Mutations in a minibinder against ribosomal protein uL18

The target is large ribosomal subunit protein uL18 from the Patescibacteria group.

Target sequence: MIKVYKSTQQRRQIAVRAKIRKNSTLPRLSVHRSLKFIYAQIIDDKSGNTLAYAFGKDPVEVGQKIAKLSLDAKIKQVVFDRGPYKYHGRIKKLADSARESGLTL

Starting binder: SVAEAVLRRMRKMKDELVRFIDEVARATSDKDVKELIRLLKHLANDIHRVQSRRVRRNAGASKEDLEAIERKVSRFMSQIRGEFMELVRKELQ

Every structure and effect on binding here comes from computational prediction rather than measurement.

1. Problem: What does Glu35Met, in the binder's second helix, do to the interaction? Solution: It is predicted to loosen it. Glutamate only brushes the target's loop residues Ser34 and Leu35, and the methionine variant cannot be placed reliably, so contacts leave the loss unexplained. The starting design remains the current lead.

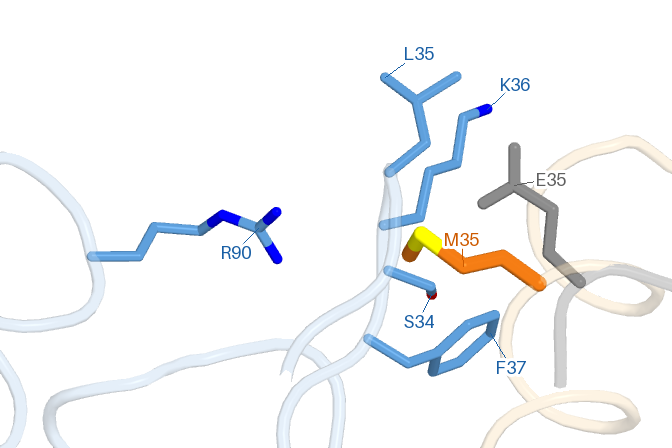
Glu35Met overlaid on the earlier pose near target Ser34 and Leu35, with the old side chain gray, the new orange and target residues blue. Only one of the repeated predictions is pictured each time, with dashes for its possible hydrogen bonds; some don't hold up in repeat predictions, and the text doesn't count them.

2. Problem: How is binding affected by Glu91Leu, in the third helix? Solution: Very positively, the prediction says. A salt bridge to target Lys57 gives way to packing against target Phe37, whose ring probably suits a nonpolar partner. Binder Glu35 also gains hydrogen bonds to target Ser34 and the Leu35 backbone. This variant becomes the current lead.

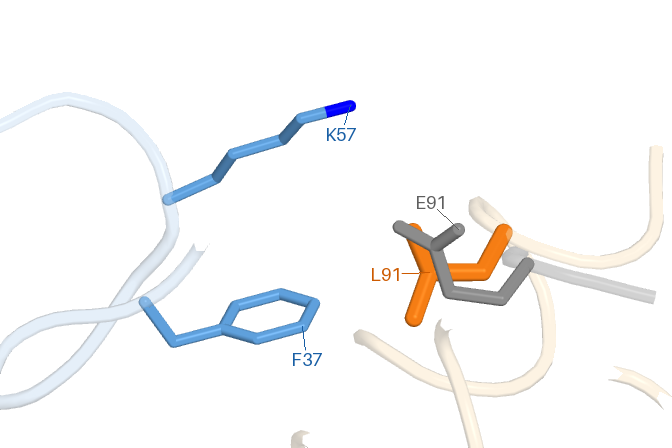
Glu91Leu with target Phe37 and Lys57.

3. Problem: Does Glu83Phe, in the third helix, make the binder stick better? Solution: No, predicted binding is far worse. Glutamate hydrogen-bonds to target Tyr53, lies against Phe55 and pairs with the charge of Lys65. Phenylalanine can make neither polar link, perhaps why no dependable binding arrangement emerges.

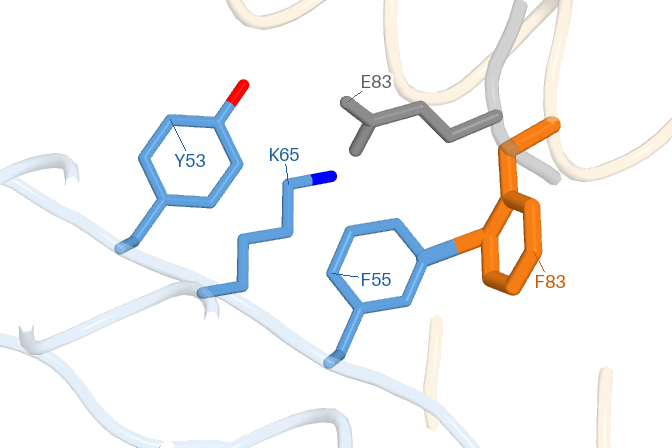
Glu83Phe with target Tyr53, Phe55 and Lys65.

4. Problem: Which way does Gln79Trp, in the third helix, shift affinity? Solution: Sharply downward, by prediction. Glutamine only grazes target Tyr53, and the variant's placement is uncertain. Tryptophan may be too bulky here, though the contacts do not establish that.

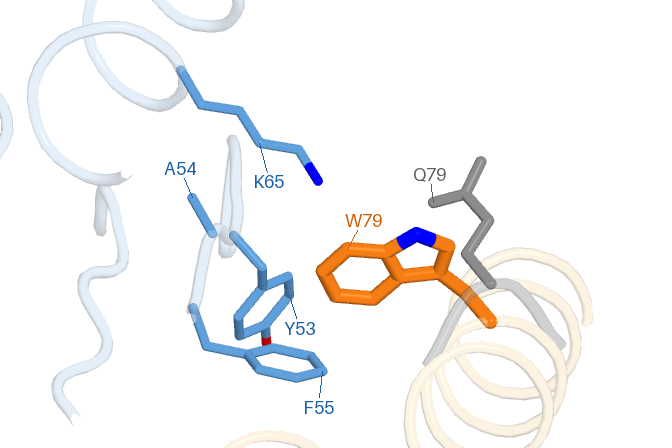
Gln79Trp with target Tyr53, Ala54 and Phe55.

5. Problem: Does the Lys72Leu variant bind more tightly than the current lead? Solution: No; modelled binding is much weaker. This third-helix lysine hydrogen-bonds to target Asn49, whereas leucine hardly reaches Asn49 or Thr50. Binder Glu83 also loses its hydrogen bond to target Tyr53. A long side chain with a polar tip seems useful here.

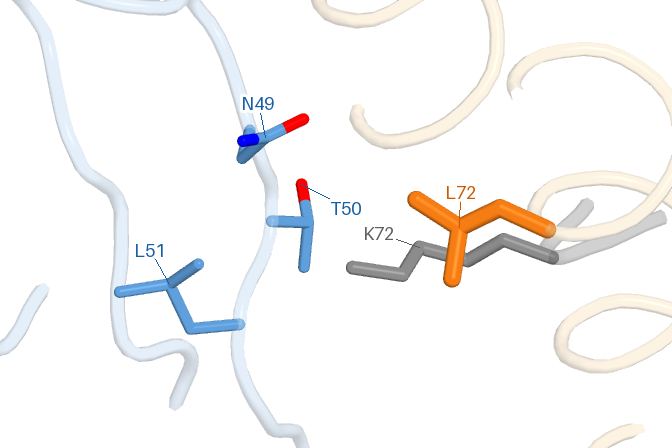
Lys72Leu with target Asn49 and Thr50.

6. Problem: What does Leu39Gln, in the second helix, do to the interaction? Solution: It is expected to loosen it greatly. Leucine nestles among target His32, Arg33, Phe37, Ile38 and Tyr39, while the variant yields no trustworthy complex. Burying a polar amide among those rings is probably costly.

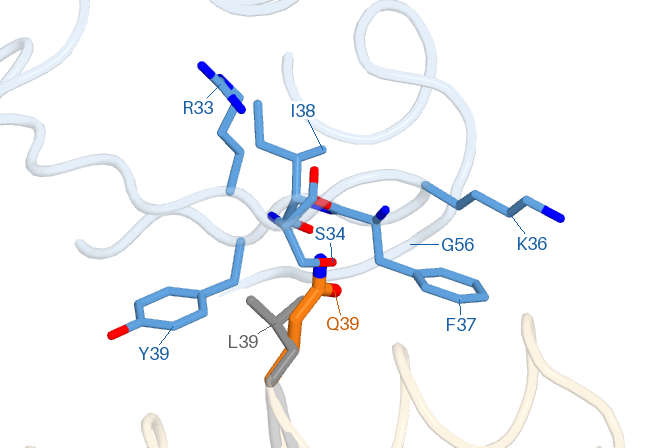
Leu39Gln overlaid on the earlier pose near target Phe37, Ile38 and Tyr39.

7. Problem: How is binding affected by Glu35Gln? Solution: Negatively, as computed. In the current lead, glutamate hydrogen-bonds to target Ser34 and the backbones of Leu35 and Lys36. Glutamine retains some packing but, of those bonds, only the one to Leu35. The loop appears to prefer a carboxylate, whose oxygens both accept hydrogen bonds.

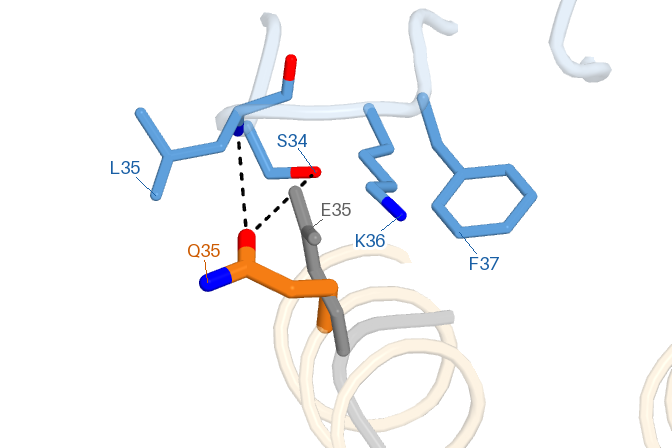
Glu35Gln with target Ser34, Leu35 and Lys36.

8. Problem: Does Leu40Ala, in the second helix, help the binder stick? Solution: No, it greatly worsens predicted binding. Leucine rests on target Phe55, while alanine makes no lasting contact. Binder Leu43 picks up contact with that ring, but apparently cannot compensate, and binder Asp32 and Leu39 lose some packing.

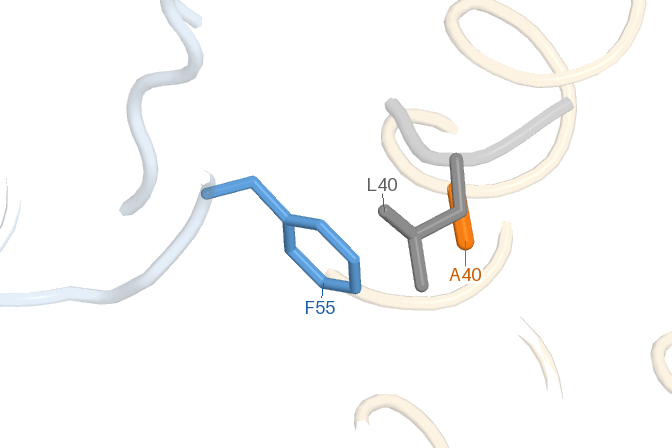
Leu40Ala with target Phe55.

9. Problem: In which direction does His42Arg, in the second helix, move affinity? Solution: Downward; predicted affinity drops. Both residues lie against target His32 and Tyr39, but the hydrogen bond moves from Tyr39 to His32. Arginine may unsettle its neighbors: binder Leu39 loses contact with target His32, and binder Asp46 its hydrogen bond to target Gln41.

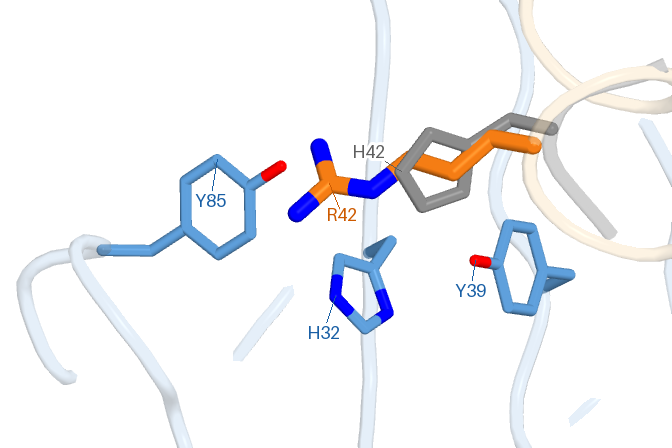
His42Arg with target His32 and Tyr39.

10. Problem: Does the Glu35Tyr variant hold the target more tightly than the current lead? Solution: No; computed binding is weaker. Tyrosine touches target Leu35, Lys36 and Phe37 without glutamate's hydrogen bonds. A new salt bridge between binder Asp32 and target Lys57 seemingly fails to make up for them.

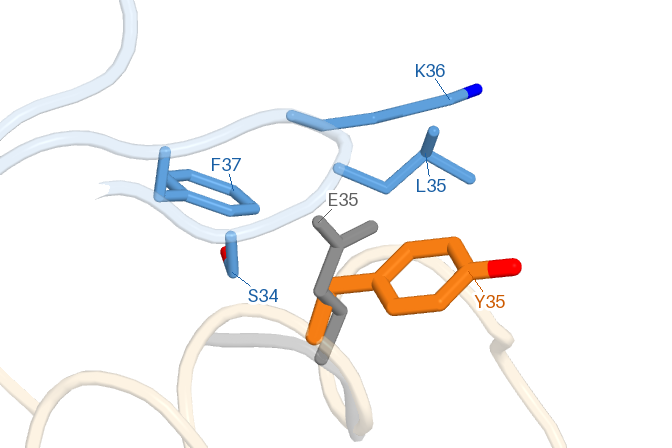
Glu35Tyr with target Leu35, Lys36 and Phe37.

11. Problem: What does Leu91Gly do to the interaction? Solution: It loosens the modelled interaction substantially. Packing against target Phe37 disappears, and binder Asp32, Leu39 and Asp46 lose contacts too. Glycine offers the ring no side chain and may also destabilize the helix.

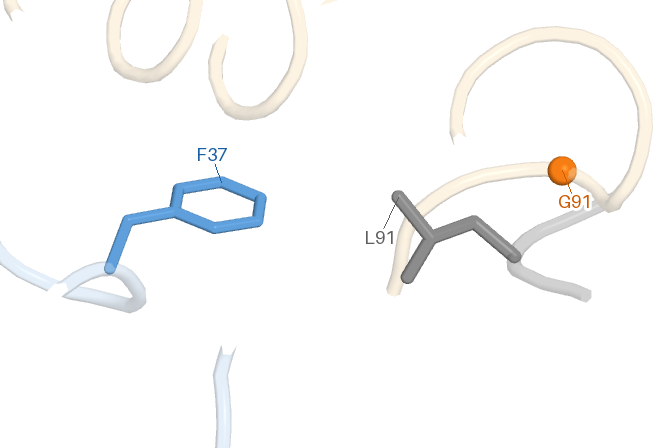
Leu91Gly with target Phe37.

12. Problem: How is binding affected by Leu36Met, in the second helix? Solution: Hardly at all, by prediction. Either side chain covers target Phe37 and Phe55, with contacts elsewhere both gained and lost. Similar nonpolar bulk seems sufficient, and the current lead keeps leucine.

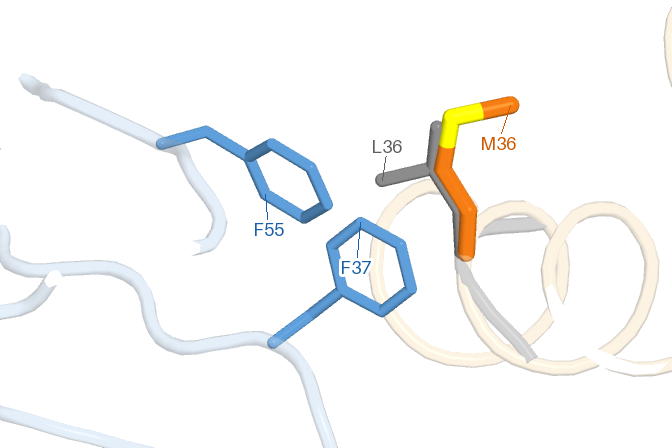
Leu36Met with target Phe37 and Phe55.

13. Problem: Does Leu39Arg make the binder stick better? Solution: No, binding is expected to be much worse. Of leucine's partners, arginine keeps only target Tyr39. Despite new contacts elsewhere, binder Glu35 loses its hydrogen bonds to target Ser34 and Leu35. As in step 6, a polar replacement appears ill suited to this niche.

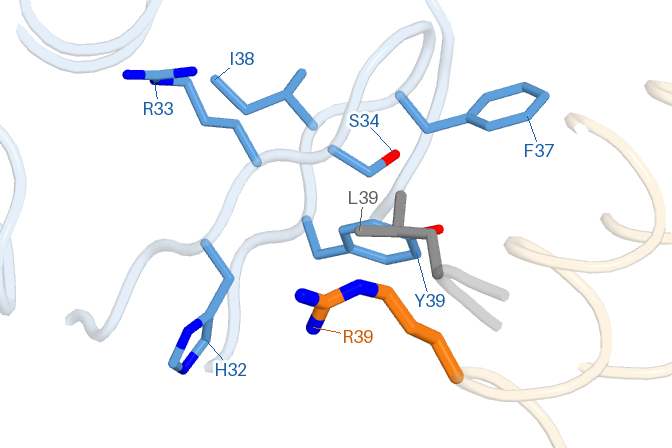
Leu39Arg with target His32, Phe37 and Tyr39.

14. Problem: Which way does Leu43Tyr, in the second helix, shift affinity? Solution: Downward; predicted affinity falls steeply. Leucine fits against the target's strand residues Tyr39, Gln41 and Tyr53. The variant has no convincing docked position, possibly because a rigid ring crowds this space.

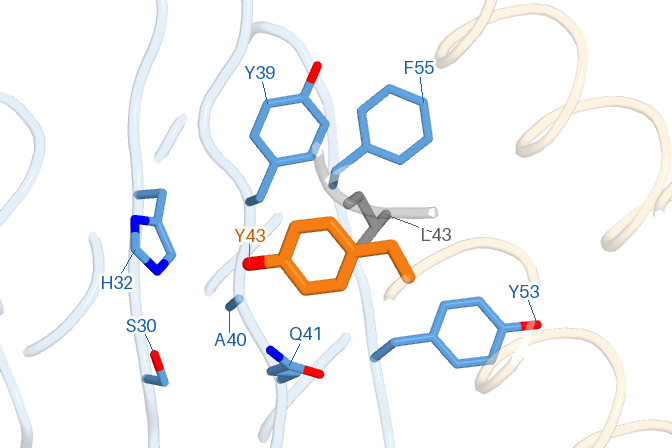
Leu43Tyr with target Tyr39, Gln41 and Tyr53.

15. Problem: Does the Phe76Lys variant bind more tightly than the current lead? Solution: No; modelled binding is far weaker. From the third helix, phenylalanine presses against target Thr50 and Tyr53. The mutation leaves the complex uncertain, plausibly because a flexible, charged chain cannot replace that broad nonpolar face.

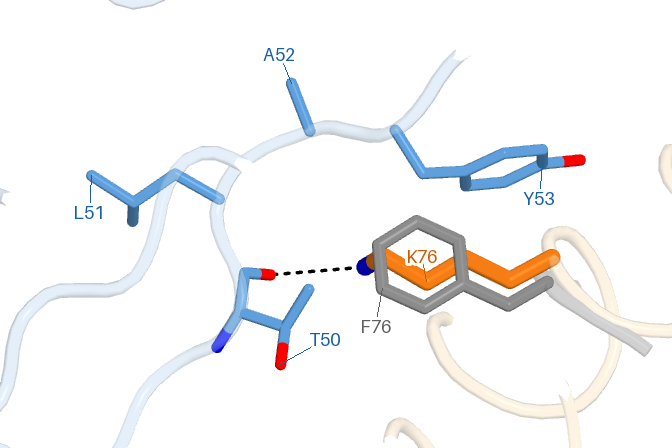
Phe76Lys with target Thr50 and Tyr53.

16. Problem: What does Leu43Trp do to the interaction? Solution: It is predicted to loosen it severely. Leucine's fit against target Tyr39, Gln41 and Tyr53 gives way to an unreliable placement. Together with step 14, this suggests too little room for large aromatic rings.

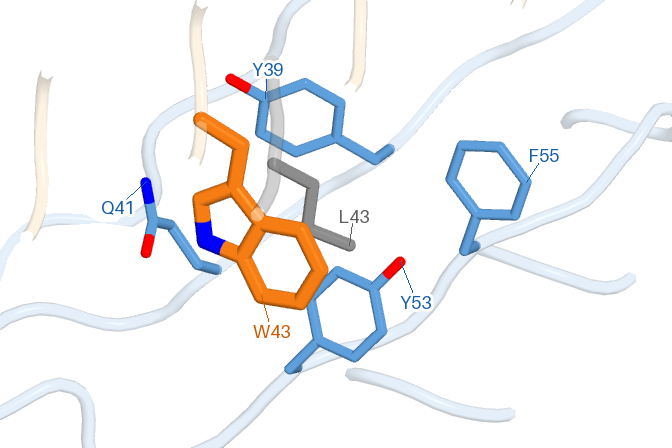
Leu43Trp with target Tyr39, Gln41 and Tyr53.

17. Problem: How is binding affected by Arg54His, in the second helix? Solution: Positively, with a large predicted gain. Both residues touch target Gly48 and Asn49, but histidine also meets Ser47, hydrogen-bonding to its backbone instead of to Asn49. Binder Gln51 now bonds to target Asn49, while binder Ile47 and Val50 gain packing on target Tyr53 and Asn49, respectively. The compact ring may let the helix settle better. The mutation joins Glu91Leu in the current lead.

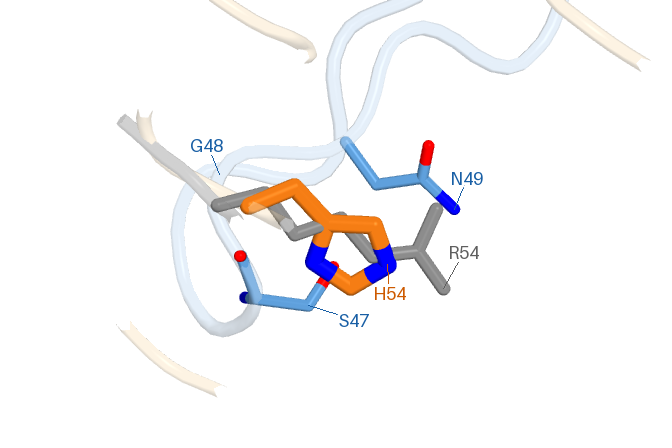
Arg54His with target Ser47, Gly48 and Asn49.

18. Problem: Does Val50Asn, in the second helix, help the binder stick? Solution: Yes, it improves predicted binding. Valine leans on target Asn49, whereas asparagine hydrogen-bonds to target Gln41 and Thr50. Binder Arg57 also gains contact with target Ser47. An amide probably suits this polar patch better, and the mutation is kept.

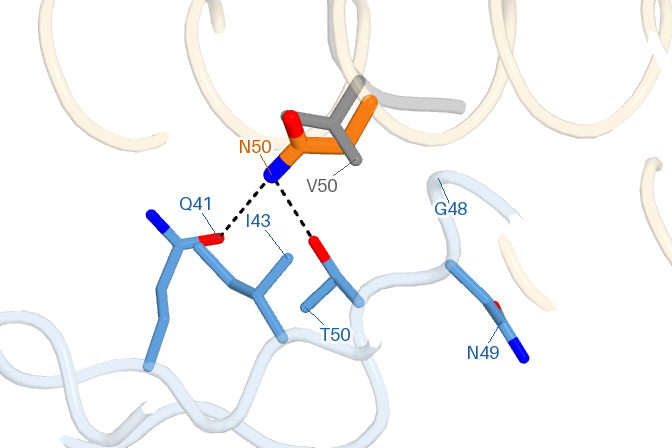
Val50Asn with target Gln41, Asn49 and Thr50.

The best design overall carries Glu91Leu+Arg54His+Val50Asn: SVAEAVLRRMRKMKDELVRFIDEVARATSDKDVKELIRLLKHLANDIHRNQSRHVRRNAGASKEDLEAIERKVSRFMSQIRGEFMELVRKLLQ

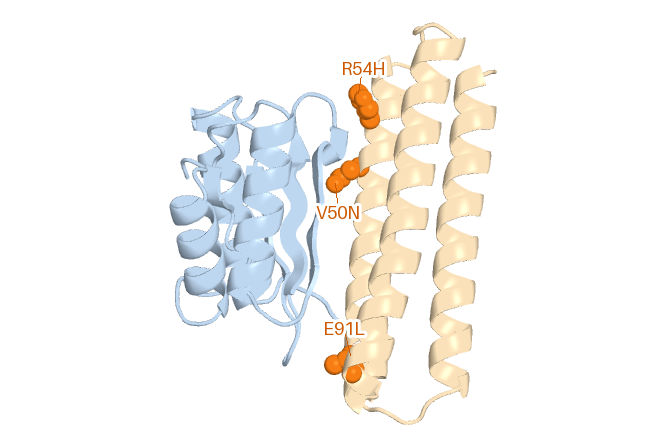
The final complex, with the target pale blue, the binder pale orange and side chains differing from the start as orange spheres.

The predictions favor nonpolar coverage of the target's Phe37, Tyr39, Tyr53 and Phe55. On the binder, that means leucines at 39, 40, 43 and 91, phenylalanine at 76, and leucine or methionine at 36.

Around that core, they favor well-matched polar groups on the binder: Glu35 for the target's Ser34 loop, His42 for its Tyr39, Lys72 for its Asn49, and Glu83 for its Tyr53 and Lys65. Binder His54 suits the target's Ser47 backbone, and binder Asn50 suits target Gln41 and Thr50.

They argue against polar or charged replacements at binder positions 39 and 76, large rings at 43 and 79, very small residues at 40 and 91, and arginine at 42. They also disfavor trading the hydrogen bonds at 35, 72 or 83 for hydrophobic bulk.